Target, a bacterial aldehyde-activating protein: METEAQKTRTGSCLCSGVQFEGRLKDNHVEACHCSMCRKWSAGPVIATPLDFDSVKFKSDSSLAWYKSSEWAERGFCSQCGSNLFYRLQDPEAKLLICMVGALDDDSDLHMERHICVDGKPDYYEFADDTPRLTSEELFAESS

Starting nanobody, numbered sequentially along the chain: DVQLQASGGGSVQAGGSLRLSCVASQNISGMPLIGWYRQVPGSQRERVALIVIGTIVYAGSVEGRFTISRDNAKNSIYLQMNNLKPEDSAVYYCRALGPNDYWGQGTQVTVSS

A model of the two together, with the target as the first chain:
Amino acid sequence: METEAQKTRTGSCLCSGVQFEGRLKDNHVEACHCSMCRKWSAGPVIATPLDFDSVKFKSDSSLAWYKSSEWAERGFCSQCGSNLFYRLQDPEAKLLICMVGALDDDSDLHMERHICVDGKPDYYEFADDTPRLTSEELFAESS
Amino acid sequence: DVQLQASGGGSVQAGGSLRLSCVASQNISGMPLIGWYRQVPGSQRERVALIVIGTIVYAGSVEGRFTISRDNAKNSIYLQMNNLKPEDSAVYYCRALGPNDYWGQGTQVTVSS
């Protein structure tokens, strides 16, 4: 789904020590079931990319970053523990992904797909019928 | 155990083009980071172009001139280098990084002015 201008959205952690605004790239979200996401969040993460250049912080006093791999960092509030962001370590990538539960209004978002389902255990399922991709299938899509 | 074989280097004049290839001995399509680095003697290896968890990332100095691509059926990654400049001269290495860290042996690119 291309191309209508996205509205500016606001979001925060539980304690409001991190407050931000920005536009999403579109109104779709993905669920990631990889083992790193599940260890980080105690479950799959549901997230969507922000428009990198639109992001502004009203407060970032408690925003901390954890280097979770050689390619990525995970952003969280050091005061309340809210998991907020995922970014590539390389700043030229301009990839910032928002955990959509941090948004103040996410009522118009839609599940697009599930990724890294090869890391998903059997004890939960999502009811939607959107595509499920393994990590190999996901990485093969880049062109 | 994965072996990476890089090829396609050579000598060209400034403004020319080269295409590098890296063939893996096994499937690498599931690795979180694959791509190309380069090294000038006496310097650290630097990122050139990577595919990181499905996102393509270029060094600023090559963006718009270089294109990374891959062919998963052939276990291969490629680097198309256009409008080459003398500062692009280096040994180019392919890398596949996941649970293990694999590097190719390198291929020399020399750009003369």

The site combined hydrophobic target residues (W71, L88, F139) with acidic ones (E70, D90, E92, E136). The nanobody's CDR2 covered much of the hydrophobic patch, CDR1 reached W71 and E136, CDR3 met E70 and W71, and framework R47 formed salt bridges with D90 and E92. All structures and verdicts on binding were computed, not measured.

## Design 1: S29A, G54N

Predicted binding with S29A and G54N surpassed that of the starting nanobody. In CDR1, A29 traded serine's hydrogen bond to target E136 for simple packing. In CDR2, glycine had only grazed target F139, whereas N54 lay against L138 and E141. That added surface may have helped, though neither substitution was tested alone. Both were kept.

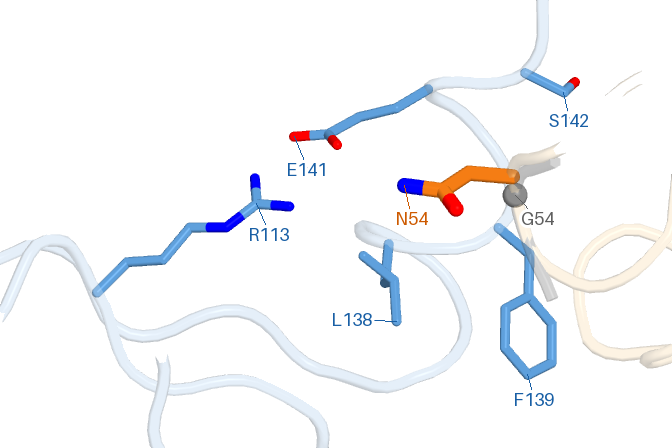
G54N near target L138, F139 and E141, with the old side chain gray, the new one orange and target residues blue. Only one of the repeated predictions is pictured each time, with dashes for its possible hydrogen bonds; the description keeps to bonds found in a majority of the models.

## Design 2: G30L, Y58F

Following G30L and Y58F, modelled affinity rose above the best design so far. Leucine gave CDR1 a side chain to rest against target S135, E136 and F139, where glycine had made little contact. CDR2 position 58 stayed marginal to target E92 with or without its hydroxyl. Both were carried forward.

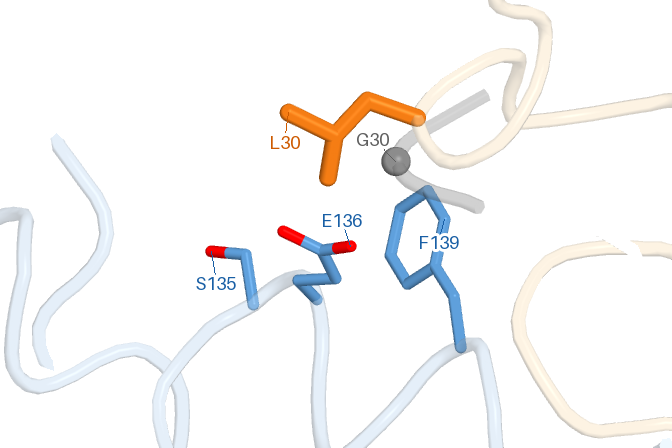
G30L beside target S135, E136 and F139.

## Design 3: P32Y, N54F

P32Y with N54F greatly weakened predicted binding, leaving no reliable pose. CDR1 proline had sat against target W71, and N54 had touched L138 and hydrogen-bonded to E141. Phenylalanine cannot make that bond, and either new ring may have crowded the interface.

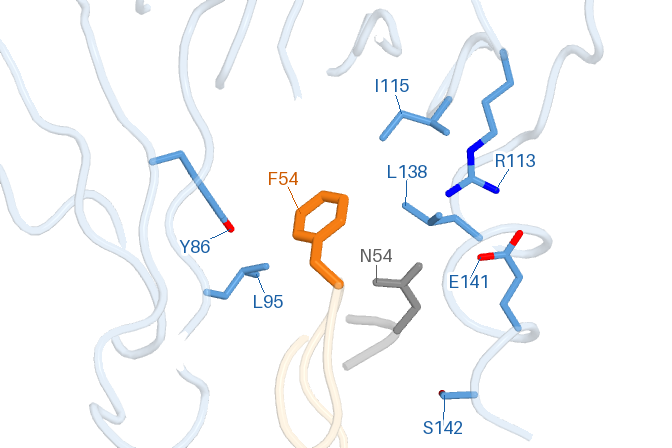
N54F laid onto the earlier pose, near target L138, E141 and S142.

## Design 4: A59S, L97T

The computed verdict on A59S with L97T was roughly neutral. CDR2 position 59 remained at the fringe of target E92, and in CDR3 the smaller, more polar threonine met target E70 as leucine had. Neither was kept.

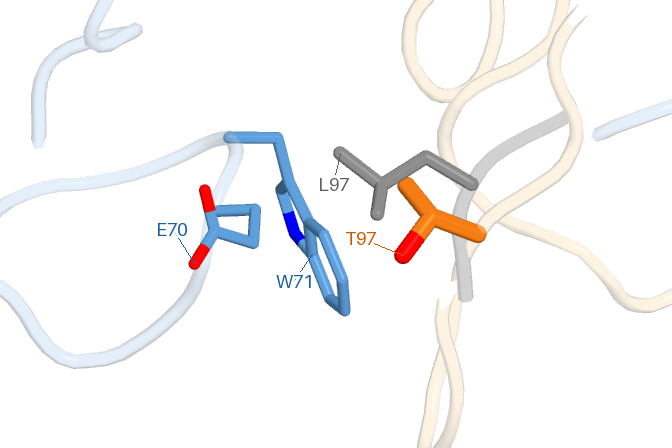
L97T beside target E70 and W71.

## Design 5: L50K, I56L

With L50K and I56L, the nanobody was predicted to bind more tightly. In CDR2, leucine 50 had scarcely reached target D90, while lysine lay along it and formed a salt bridge, a natural fit for this acidic loop. L56 also made fuller contact with target S142 than isoleucine had. Either could have contributed, and this became the best design so far.

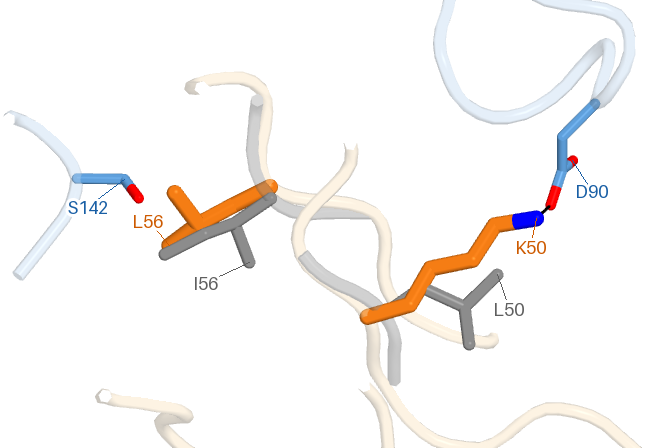
L50K and I56L with target D90 and S142.

## Design 6: P32A, V52G

Carrying P32A and V52G, the nanobody was expected to hold the target far more weakly, and its placement became uncertain. P32 had contacted target W71 and F139, and CDR2's V52 had contacted W71 and L88. Trimming both probably removed hydrophobic packing and loosened the loops.

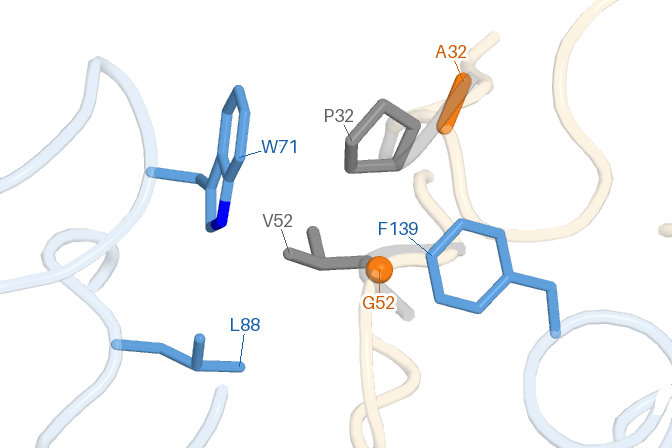
P32A and V52G laid onto the earlier pose, by target W71, L88 and F139.

## Design 7: P32R, V52L

Predicted binding with P32R and V52L trailed the best design so far by a wide margin, with no dependable pose. Here the same two neighbours of target W71 grew. Arginine brought charge to a hydrophobic patch and leucine moved the branch point outward, so shape may matter as much as bulk.

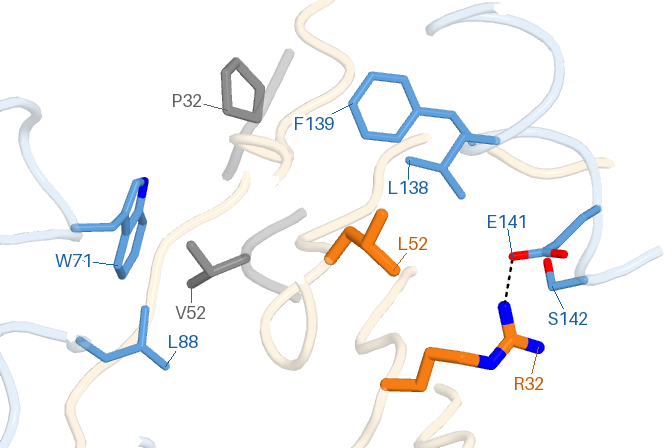
P32R and V52L near target W71, L88 and F139.

## Design 8: K50H, I53L

Modelled affinity fell sharply after K50H and I53L. Histidine, shorter and mostly uncharged, lost the salt bridge to target D90. At CDR2 position 53, leucine kept target F139 but exchanged L138 for W71 and Y86. Binder N54 also lost its bond to E141, and L56 left S142, suggesting a wider disturbance of the loop.

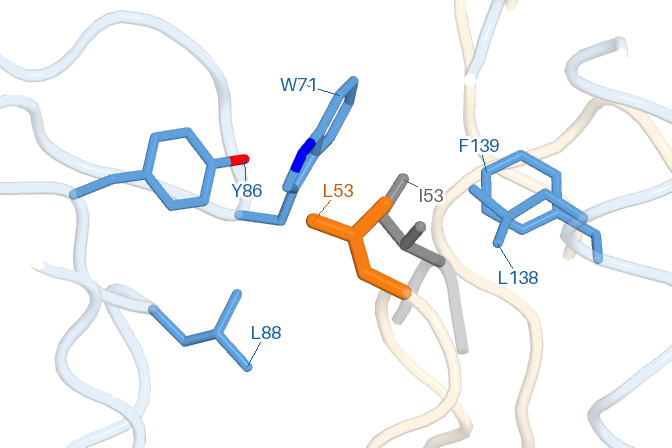
I53L among target W71, Y86, L138 and F139.

## Design 9: K50R, N54Y

K50R with N54Y weakened computed binding severely, and no trustworthy pose emerged. Arginine retained the charge that had paired with target D90, so I would suspect the bulky tyrosine replacing N54's hydrogen bond to E141, though the pair was not separated.

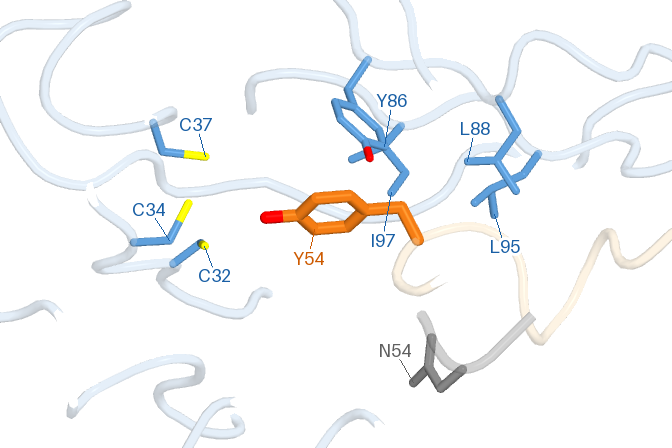
N54Y laid onto the earlier pose, near target Y86, L88 and L95.

## Design 10: I53P, N54Q

I53P with N54Q was predicted to be strongly destabilizing for binding, and the complex could not be modelled convincingly. I53 had nestled against target L138 and F139. Proline may have bent CDR2 away from them, while the longer glutamine may have misplaced the amide that bonded to E141.

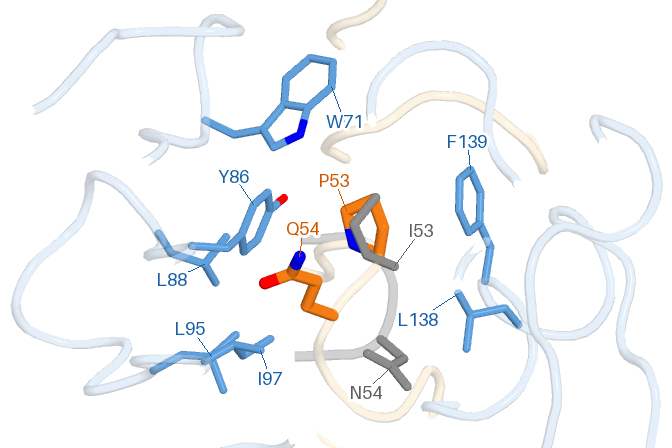
I53P and N54Q laid onto the earlier pose, near target L88, L138 and F139.

## Design 11: V52I, L97Y

With V52I and L97Y, the modelled nanobody bound more loosely. I52 still touched target W71 and L88, and Y97 still touched E70 and W71, so the contacts did not explain the drop. Both side chains grew beside W71, where room may be limited.

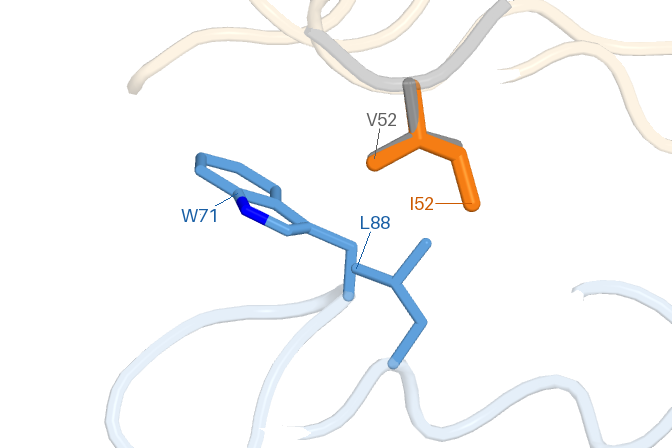
V52I against target W71 and L88.

## Design 12: K50Y, L97H

K50Y and L97H gave a weaker predicted hold on the target. Tyrosine reached target D90, but with a neutral hydrogen bond in place of the salt bridge. H97 kept target E70 and lost W71, and binder R47 lost its bridge to E92. Both charge pairing and hydrophobic contact probably suffered.

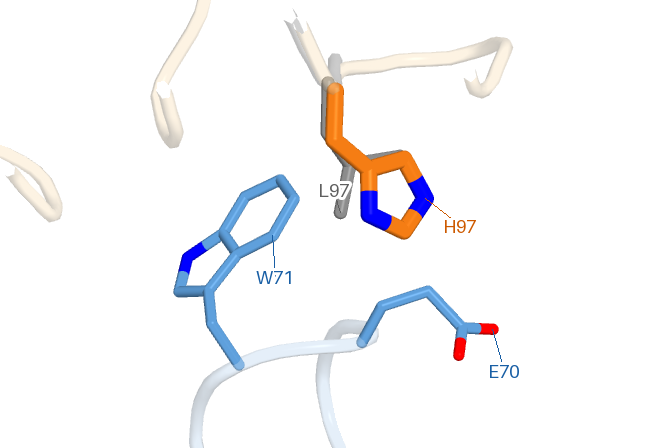
L97H beside target E70 and W71.

## Design 13: V52G, F58Y

Computed binding with V52G and F58Y fell far behind the best design so far, and the pose was unresolved. F58Y merely restored a starting residue at the interface's edge, making the loss of valine's contact with target W71 and L88 the likelier cause.

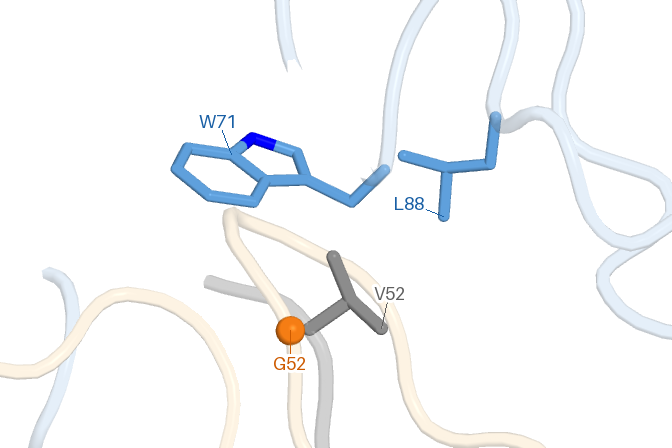
V52G laid onto the earlier pose, by target W71 and L88.

## Design 14: V52N, V57E

Predicted affinity dropped steeply following V52N and V57E, with no credible placement. Asparagine put a polar group against target W71 and L88. CDR2's V57 had rested on target E92 and A93, where a glutamate would plausibly be repelled by E92 and nearby D90.

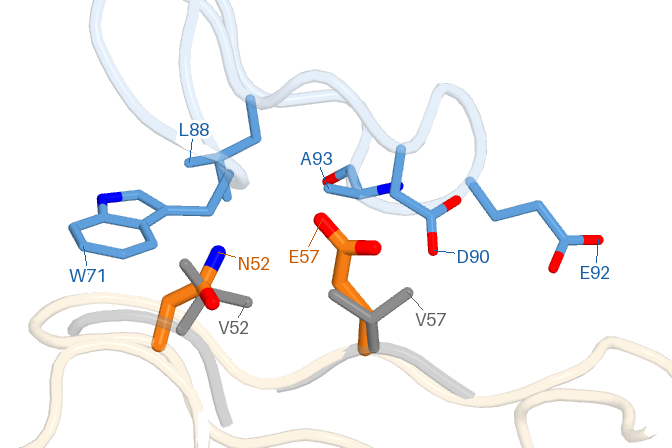
V52N and V57E laid onto the earlier pose, near target W71, L88, D90 and E92.

## Design 15: K50L, N54G

K50L with N54G greatly weakened modelled binding and left the pose in doubt. These reversions removed the groups that paired with target D90 and E141. The starting nanobody had docked with both L50 and G54, so the severity may depend on the other accumulated substitutions.

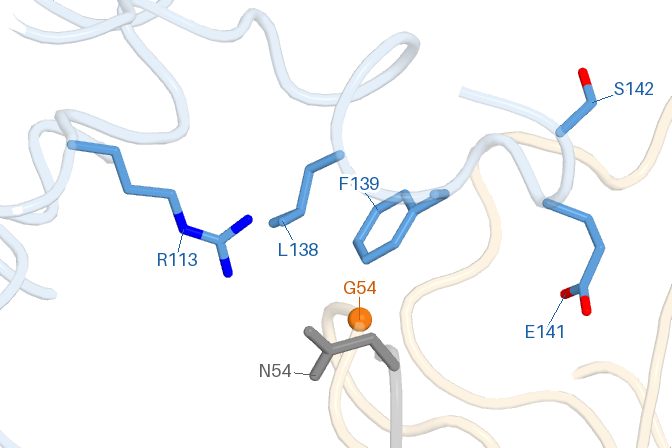
N54G near target L138, F139 and E141.

## Design 16: L56I, L97A

The prediction for L56I with L97A was destabilizing for binding. I56 still met target S142, but alanine gave up leucine's contact with target E70 and only brushed W71. The shortened CDR3 side chain seemed the likelier cause.

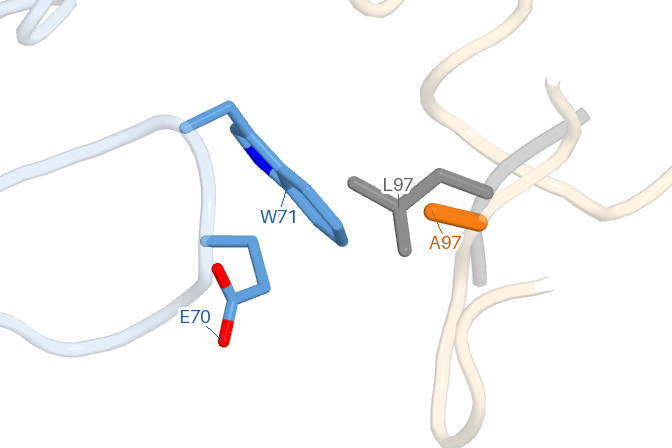
L97A beside target E70 and W71.

## Design 17: L30G, T55V

With L30G and T55V, the nanobody was predicted to bind about as before. Glycine gave up leucine's packing with target S135 and E136, while valine at CDR2 position 55 met target L88 just as the similarly shaped threonine had. Either L30 mattered little or the more hydrophobic valine compensated. Neither was kept.

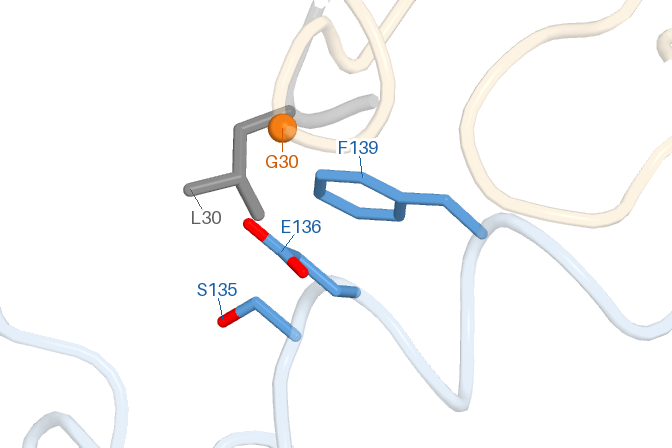
L30G near target S135, E136 and F139.

## Design 18: I53L, F58N

I53L and F58N were expected to hold the target much more weakly, and the model did not settle on a pose. I53 had fitted against target L138 and F139, while F58 had hardly met E92. Both designs containing I53L fared badly, hinting that isoleucine's branching mattered, although asparagine might also have disturbed the nanobody's own packing.

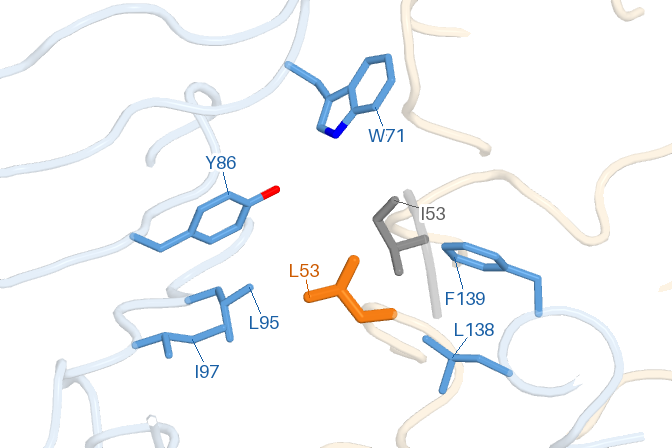
I53L among target W71, Y86, L138 and F139.

## What the target wants

The best overall was design 5, carrying S29A, G30L, L50K, G54N, I56L and Y58F. Its predicted binding was far better than the start's, with moderate confidence in the interface.

Final sequence: DVQLQASGGGSVQAGGSLRLSCVASQNIALMPLIGWYRQVPGSQRERVAKIVINTLVFAGSVEGRFTISRDNAKNSIYLQMNNLKPEDSAVYYCRALGPNDYWGQGTQVTVSS

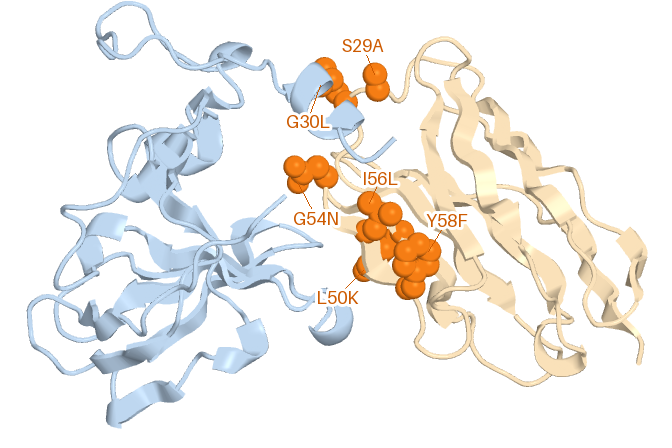
The final complex, with the target pale blue, the nanobody pale orange and side chains that differ from the start as orange spheres.

Substitutions always came in pairs, so individual preferences are inferences. The predictions favor a closely fitted hydrophobic centre, with binder P32, V52 and I53 against target W71, L88, L138 and F139, and a medium-sized side chain such as L97 beside E70 and W71. Around it, they favor binder K50 and R47 facing acidic D90 and E92, a short amide at 54 for E141, and leucine at 56 against S142. Binder positions 30, 55 and 59 looked more forgiving.

The predictions argue against resizing binder residues 32 or 52, reshaping 53, placing aromatic rings at 54, removing the charge at 50, cutting 97 down to alanine, or adding an acid at 57 beside the target's own.